Target, a bacterial recombinase: MKGKSPSAAQKRFHDALCQNVGCVACRNDWIGNFNVLIHHIDGRTKPEAHWLVLPLCAGHHQDGTGAPGLIAVHPYKARFEARYGKQRDLLVWAIEILQTQGQVVPDAALSAAGMLEAA

Starting antibody Fv: VH: QVQLQQSGPRLVRPSQTLSLTCAISGDSDTNEPYIWSWIRQSPSRGLEWLGRTMYLDQWSNDYAVSVKSRITVNPDTSRNQFTLQLNSVTPEDTALYYCARFTKKAFPRRPYKDYWGQGTLVTVSS VL: QSALTQPASVSGSPGQSITISCTGTSSDLRLTDFLSWYQQHPDKAPKVLLYEVSKRASGVSSRFSGSKSGNTASLTISGLQAEDQADYHCSSLDSSGHLVFGGGTKLTVL

Modelled complex:
Amino acid sequence: MKGKSPSAAQKRFHDALCQNVGCVACRNDWIGNFNVLIHHIDGRTKPEAHWLVLPLCAGHHQDGTGAPGLIAVHPYKARFEARYGKQRDLLVWAIEILQTQGQVVPDAALSAAGMLEAA
Amino acid sequence: QVQLQQSGPRLVRPSQTLSLTCAISGDSDTNEPYIWSWIRQSPSRGLEWLGRTMYLDQWSNDYAVSVKSRITVNPDTSRNQFTLQLNSVTPEDTALYYCARFTKKAFPRRPYKDYWGQGTLVTVSS
Amino acid sequence: QSALTQPASVSGSPGQSITISCTGTSSDLRLTDFLSWYQQHPDKAPKVLLYEVSKRASGVSSRFSGSKSGNTASLTISGLQAEDQADYHCSSLDSSGHLVFGGGTKLTVL
């Protein structure tokens, strides 16, 4: 079942991730790679689906679509997370990168990622 | 507790190859995906990153542009070590050489800590 | 690749706060989340203090803090102590993923 299209705010968030963070798995290996796709952590059908996303290059997104030696989240979720970190932790890290760069991150993205403001 | 112990010659003649070894102890997981680097330090250039290797399902090496044509960094997981080869050395390669292990970012909740070898002063002269 | 520019030296008195700057070109600091600060005492290897601009490495005192504005990062040491006398290096990754270092700053505690 195909989920709904992302909102304008969600598309801007996706664009910011792709343009300013790049592949978060490559970045974990100290490699800058800005040729990326948006990967939905928990699929596309849940209410927060378009906030729970990672920018990943083809090889980290789908097995067999990139350079040798990359561990793709599809189908190797457990190996991917062992190598690069839990997907929710990678999302938190990607948002922190945006914030460190001075990019605006919507409250809805922060809420979905579990990054509620402390007092 | 992880320690990096360096070994190799301290004097190398111009045009020869500089070879250094960095042995890891106190850590049995050398095939985990750490970033294994060589850095050198001189009064004129300060700290200068030379290159690195990462243990992945395959080799991933990367080198500084200034030395790319002359450098090789090789892991040796069976001996729990990694090496530097720098070919065709000149007196400009005289420096204090360090090996280092860098922790990957976003890996789940590991303390961020690097480990450096003790340093090897290498002199290149006739 | 571009150099990261640091002042050659700074000084301060015990108890003061001091700031060390690290300035790159815009292309050098696009991956600013890899910006790190190292402390190096004489005859010792560098030790990481801060990473990702402002995060403290394991065991590092809260007296060390970091910030960034534009292409300039800053290391601030509050409550200066004699043992803070050392060389301080900033580093980052360039757009190719290569590690680059600043020229280093010698901190003297007077």
């Amino acid at each position: 079942m195909k989920g709904k299209s992302p909102s304008a705010a969600q598309k801007r968030f996706h664009d910011a991730l792709c343009q300013n963070v790049g592949c978060v798995a490559c970045r974990n290996d100290w490699i800058g790679n800005f040729n990326v796709l948006i990967h939905h952590i928990d699929g596309r059908t849940k209410p927060e689906a378009h906030w729970l996303v990672l920018p990943l290059c083809a090889g980290h997104h789908q097995d067999g679509t990139g350079a040798p030696g990359l561990i793709a989240v599809h189908p190797y979720k457990a190996r991917f997370e062992a190598r690069y970190g839990k997907q929710r932790d990678l999302l938190v890290w990607a948002i922190e990168i945006l914030q460190t760069q001075g990019q605006v991150v919507p409250d809805a993205a922060l809420s979905a990622a579990g990054m509620l403001e402390a007092a | 507790q992880v320690q990096l112990q360096q070994s190799g010659p301290r004097l190398v003649r111009p045009s020869q190859t500089l070879s250094l070894t960095c042995a890891i102890s106190g850590d049995s997981d050398t095939n985990e995906p750490y970033i294994w680097s060589w850095i050198r330090q001189s009064p004129s250039r300060g700290l200068e990153w030379l290159g690195r290797t990462m243990y992945l399902d395959q080799w991933s090496n990367d080198y500084a542009v200034s030395v790319k044509s002359r450098i090789t960094v090789n892991p040796d997981t069976s001996r729990n070590q990694f090496t530097l080869q720098l070919n065709s050395v000149t007196p400009e390669d005289t420096a204090l050489y360090y090996c280092a292990r860098f922790t990957k970012k976003a890996f789940p909740r590991r303390p961020y800590k690097d480990y450096w070898g003790q340093g090897t002063l290498v002199t290149v002269s006739s | 690749q571009s150099a990261l520019t640091q002042p050659a030296s700074v000084s301060g008195s015990p108890g003061q706060s001091i700031t060390i700057s690290c300035t790159g070109t815009s292309s050098d600091l696009r991956l600013t989340d890899f910006l790190s600060w190292y402390q190096q005492h004489p005859d010792k290897a560098p030790k990481v203090l801060l990473y990702e601009v402002s995060k403290r490495a394991s065991g590092v005192s809260s007296r060390f803090s970091g910030s960034k504005s534009g292409n300039t990062a800053s290391l601030t040491i509050s409550g200066l102590q004699a043992e803070d006398q050392a060389d301080y290096h900033c580093s980052s990754l360039d757009s190719s993923g290569h590690l680059v270092f600043g020229g280093g700053t010698k901190l003297t505690v007077l």

Binder residues are marked HC or LC and numbered sequentially along each chain; unmarked residues are the target's. The site spans several helices and a loop bearing W30, which is surrounded by hydrophobic side chains from both antibody chains. Nearby, R27 pairs with LC D33, D29 with HC K104, and E96 with LC K55. All structures here are predicted, and the binding outcomes are computed from them rather than measured.

## Round 1: HC 107

The predicted consequence of HC F107->K is weakened binding. In CDR-H3, the phenylalanine only grazes the stretch from A82 to G85. The lysine variant cannot be placed reliably on the target, so the contacts offer little explanation. The starting design remains the running best.

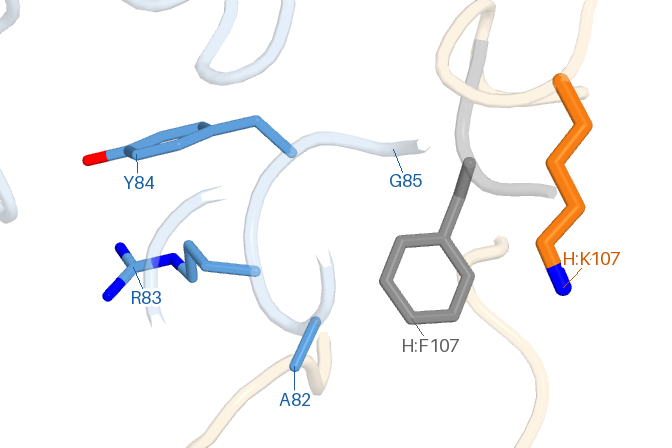
HC F107->K beside A82 to G85, with the old side chain gray, the new one orange and target residues blue. The close-ups each come from a single predicted structure, whose polar contacts are dashed; the discussion ignores those that don't recur across predictions.

## Round 2: HC 102

With HC F102->G present, the binder's hold is expected to loosen. This CDR-H3 phenylalanine rests against W30, and the glycine variant has no dependable pose. Removing the ring probably leaves a gap beside the tryptophan and makes the loop more flexible. Phenylalanine stays.

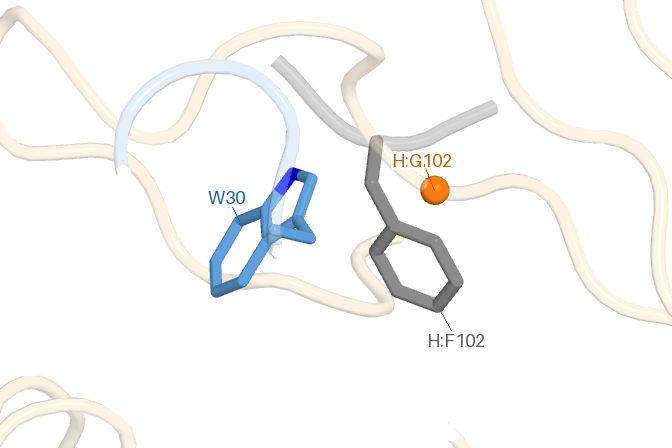
HC F102->G beside target W30.

## Round 3: HC 105

The HC K105->R variant, set against the running best, is a stronger predicted binder. The CDR-H3 lysine lies against W93 and makes a backbone hydrogen bond to N28. Arginine keeps the W93 contact and shows a salt bridge to E96 in place of that bond. Its flat, charged guanidinium plausibly suits an aromatic ring with an acid next door. The substitution is carried forward.

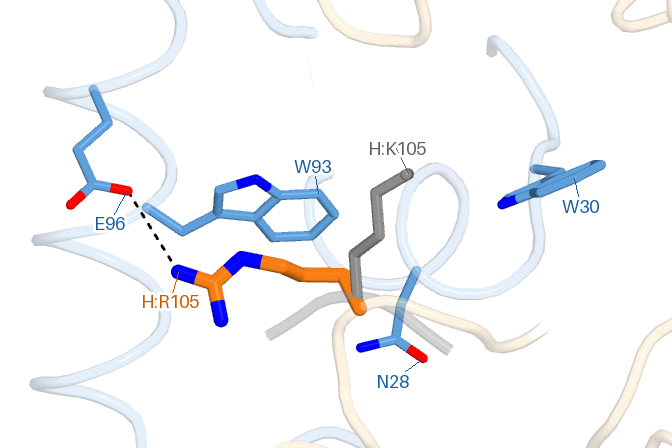
HC K105->R with target N28, W30, W93 and E96.

## Round 4: HC 107

HC F107->R renders the binder far less potent in the prediction. The phenylalanine has no persistent contact in the running best, and arginine merely brushes A82. Elsewhere, LC L31 gains contact with target F34 and LC L99 with W30, but HC R105 loses its bridge to E96. That rearrangement may contribute to the drop, and the substitution is set aside.

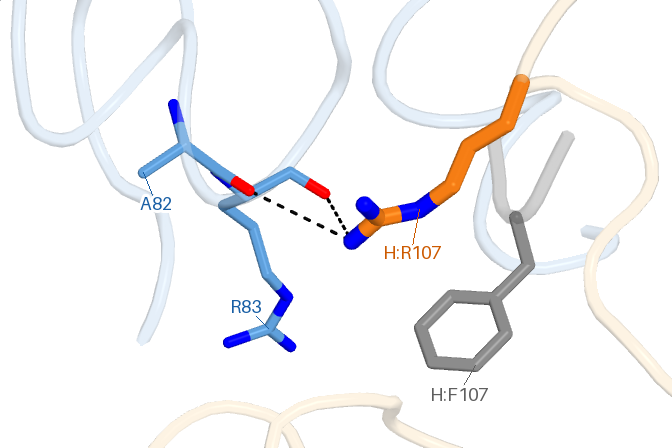
HC F107->R near A82 and R83, with the old binder laid onto the new pose.

## Round 5: LC 97

LC G97->F, within CDR-L3, favors predicted binding. Glycine hardly reaches W30, whereas phenylalanine lies across R27, W30, I31 and G32. Covering this partly hydrophobic patch apparently outweighs the loss of packing between LC R30 and N20 and between LC V53 and T100. LC F97 joins the running best.

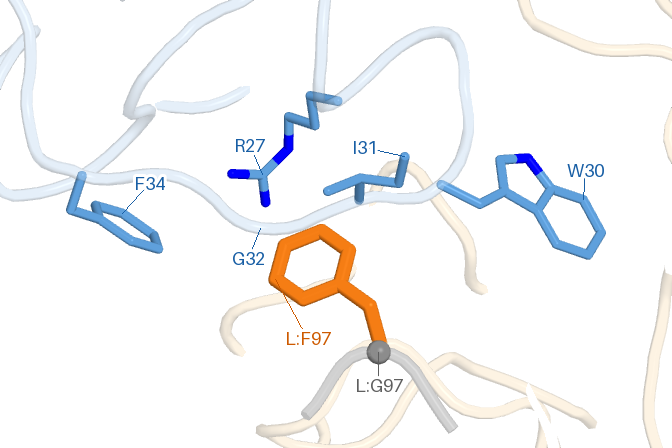
LC G97->F with target R27, W30, I31, G32 and F34.

## Round 6: HC 56

The computed consequence of HC L56->N is essentially preserved binding. The CDR-H2 leucine skims D29, G69, L70 and R83, while asparagine makes a hydrogen bond to R83. An exposed hydrogen bond competes with water, which may be why it brings no clear gain. Leucine is retained.

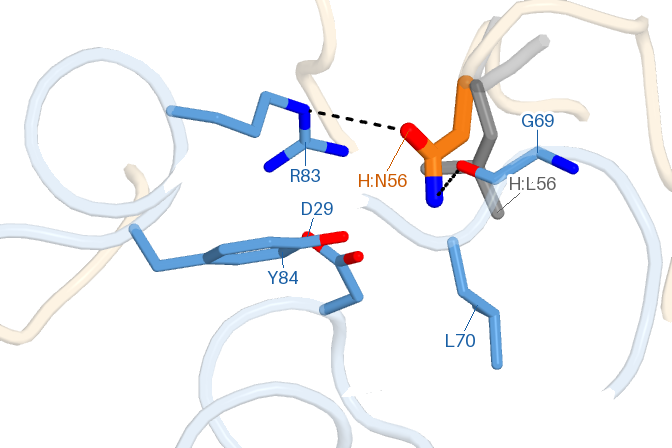
HC L56->N among target D29, G69, L70, R83 and Y84.

## Round 7: LC 33

With LC D33->G present, the modelled hold loosens sharply. The CDR-L1 aspartate sits against R27, W93 and I97 and forms a salt bridge with R27. The glycine variant gives no trustworthy pose, but losing both packing and a polar partner for R27 is a likely cause. The running best is unchanged.

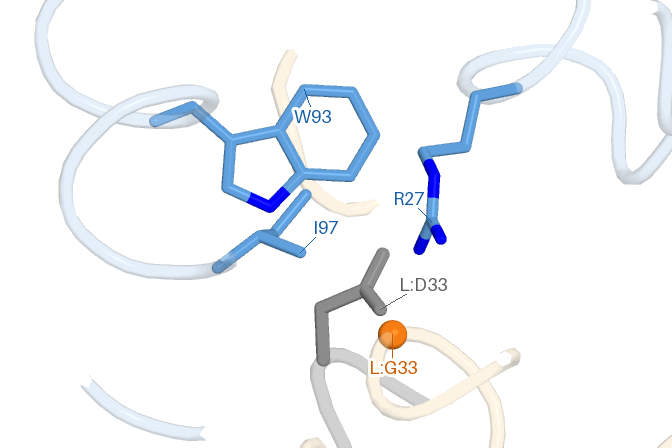
LC D33->G beside target R27, W93 and I97.

## Round 8: LC 55 and LC 97

The variant with LC K55->N and LC F97->W is predicted to bind about as well as the running best. In CDR-L2, asparagine gives up the lysine's bridge to E96. Tryptophan keeps the phenylalanine's contacts and extends to target F34, while LC T32 gains contact with Q101. A loss and a gain may cancel, or both changes may matter little. Neither is kept.

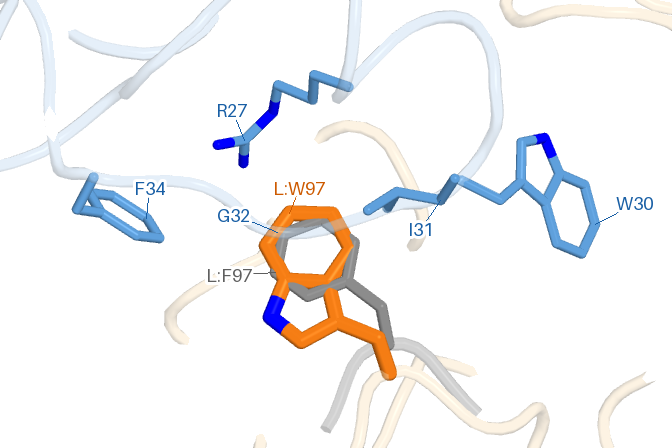
LC F97->W with target R27, W30, I31, G32 and F34.

## Round 9: HC 112 and LC 52

Together, HC Y112->F and LC E52->L render the binder much less potent in the prediction. Locally, both look reasonable: the CDR-H3 ring settles more fully against W30, and the CDR-L2 leucine removes a negative charge near E96, though it finds no lasting partner.

However, HC M54 loses contact with D29, HC F102 leaves W30, and the bridge from HC R105 to E96 breaks. New packing of HC F107 against W93 seems insufficient compensation. The damage cannot be assigned to either substitution alone, and both are dropped.

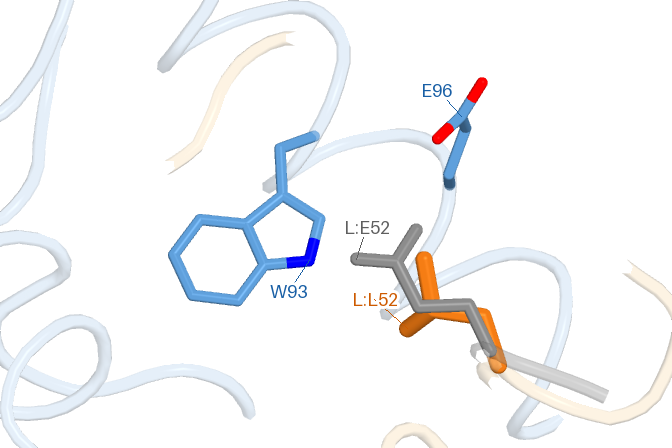
LC E52->L near target W93 and E96.

## Round 10: LC 33

The expected consequence of LC D33->M is weakened binding. Methionine touches I97 and T100 but abandons the aspartate's contacts with R27 and W93, salt bridge included. LC F97 also comes away from R27, while LC L29 replaces LC R30 in bonding to Q101, and LC R30 meets N20. I suspect that hydrophobic bulk cannot replace a polar partner for R27. Aspartate stays.

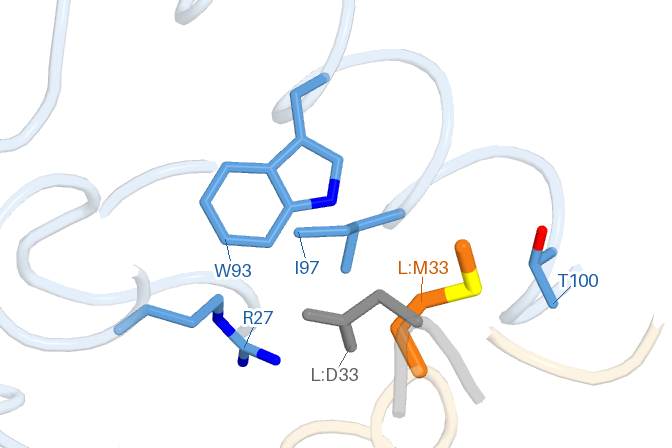
LC D33->M with target R27, W93, I97 and T100.

## Round 11: HC 33 and HC 107

With HC P33->F and HC F107->R both present, the predicted hold tightens. In CDR-H1, proline's packing against R83 gives way to glancing contact with A82 and R83, and neighboring HC E32 now rests against R83. At HC 107, packing with G85 and K86 disappears, and arginine has no stable partner.

These contacts do not readily explain the gain. The same arginine fared badly in round 4, before LC F97 and HC F33 were present, so its effect may depend on context. Both substitutions go forward, with neither credited alone.

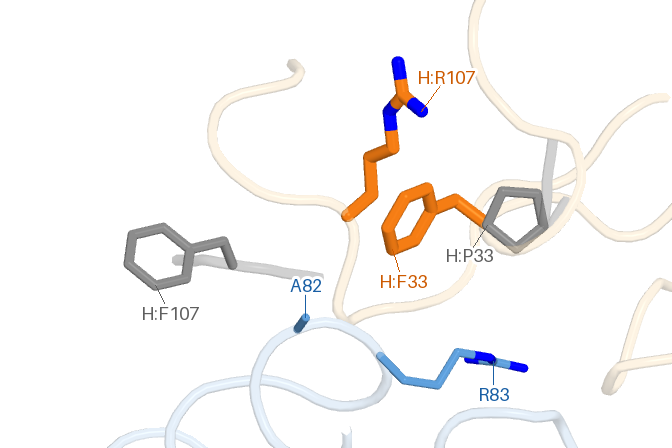
HC P33->F and HC F107->R near A82 and R83, with the old binder superposed on the new pose.

## Round 12: HC 109

Set against the running best, the HC R109->G variant is a stronger computed binder. Neither residue consistently touches the target, but hydrogen bonds appear elsewhere: from the HC L56 backbone to R83, from HC R105 to N28, and from HC R107 to the A82 backbone. Glycine may let CDR-H3 bend more comfortably, or ease the crowding of positive charges along it. It is carried forward.

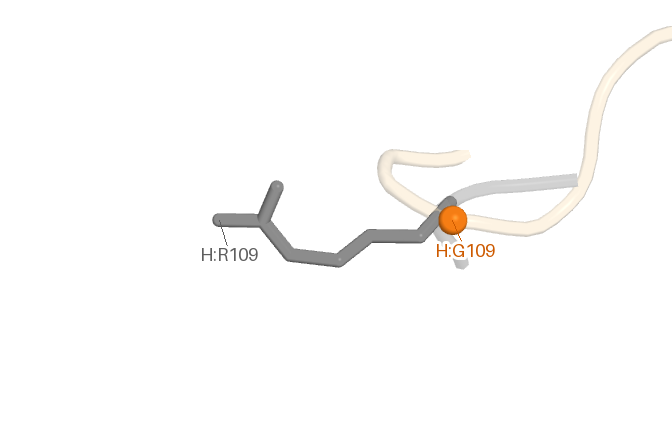
HC R109->G, with no target residue close enough to draw.

## Round 13: LC 32

LC T32->D, within CDR-L1, has a roughly neutral influence on predicted binding. Threonine hydrogen-bonds to T100 and lies against T100 and Q101. Aspartate exchanges these contacts for a salt bridge to R27, and the HC L56 bond to R83 is lost. The trade appears even, and threonine stays.

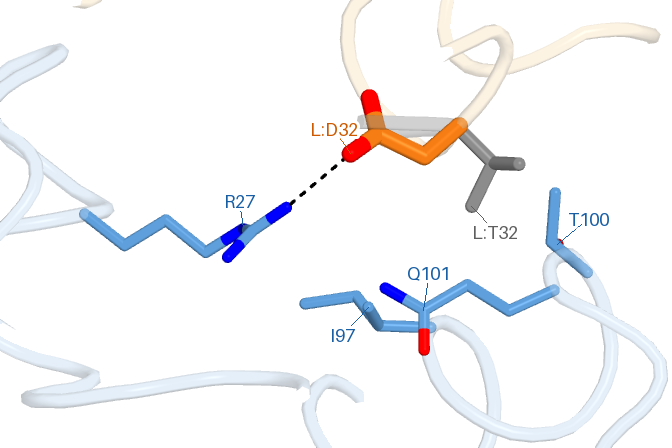
LC T32->D with target R27, I97, T100 and Q101.

## Round 14: HC 57

The modelled consequence of HC D57->N is broadly preserved binding. Both residues sit against G69 from CDR-H2. The amide, which can donate a hydrogen bond, adds one to the G69 backbone, without evident benefit. The running best keeps aspartate.

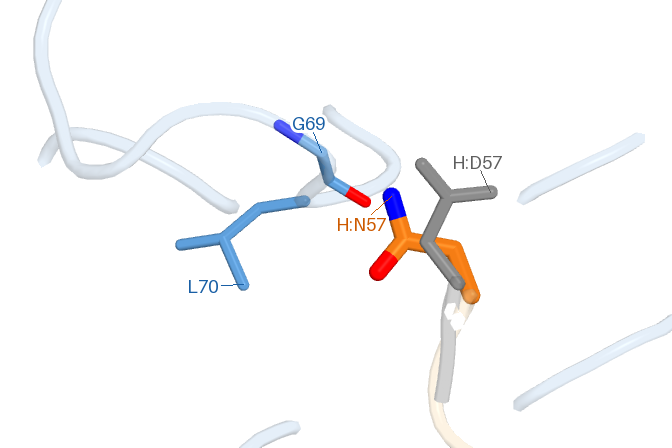
HC D57->N beside target G69 and L70.

## Round 15: LC 33

With LC D33->S present, the binder's grip is expected to stay about the same. Serine keeps the I97 contact and replaces the R27 salt bridge with a hydrogen bond, while LC L29 gains a backbone bond to Q101. Taken with glycine and methionine, this suggests that a polar contact with R27 matters more than the charge itself. Serine is not adopted.

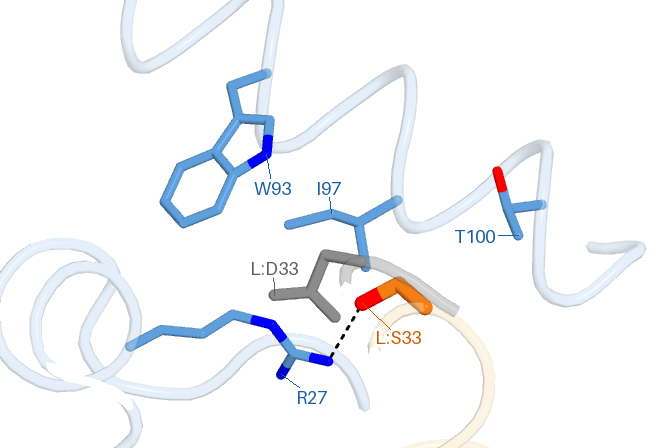
LC D33->S with target R27, W93, I97 and T100.

## The overall best

The best design is the one from round 12: VH: QVQLQQSGPRLVRPSQTLSLTCAISGDSDTNEFYIWSWIRQSPSRGLEWLGRTMYLDQWSNDYAVSVKSRITVNPDTSRNQFTLQLNSVTPEDTALYYCARFTKRARPGRPYKDYWGQGTLVTVSS VL: QSALTQPASVSGSPGQSITISCTGTSSDLRLTDFLSWYQQHPDKAPKVLLYEVSKRASGVSSRFSGSKSGNTASLTISGLQAEDQADYHCSSLDSSFHLVFGGGTKLTVL

It carries HC P33->F, HC K105->R, HC F107->R, HC R109->G and LC G97->F. It is predicted to bind far better than the start, with a confidently modelled interface.

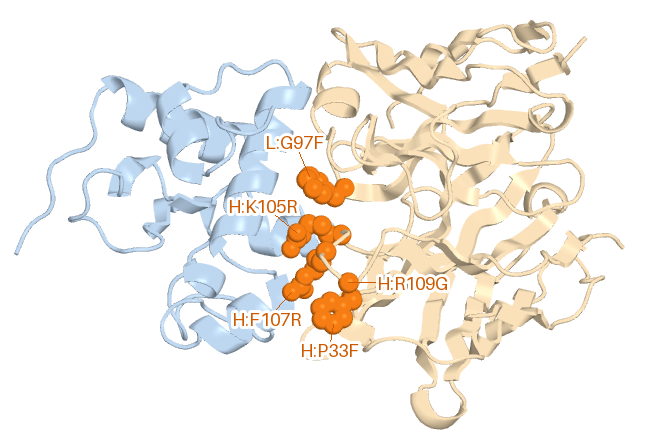
The final complex, with the target pale blue, the binder pale orange and side chains that differ from the start as orange spheres.

## What this target wants

The predictions favor a hydrophobic enclosure for W30, built from HC I35, HC F102, LC F34 and LC L93, with an aromatic ring at LC 97 extending over I31, G32 and target F34.

Around that core, they favor a small polar or acidic residue at LC 33 facing R27, and arginine at HC 105 against W93. In the final model, that arginine bonds to N28 and the Y84 backbone rather than E96. Salt bridges join HC K104 to D29, HC E32 to R83 and LC K55 to E96. Glycine is preferred to arginine at HC 109, and in that setting HC R107 reaches the backbone of E81 to R83.

The predictions argue against glycine at HC 102, glycine or methionine at LC 33, and the pairing of HC F112 with LC L52. A basic residue at HC 107 needs caution, since it appears in a favored design only alongside HC F33 and LC F97.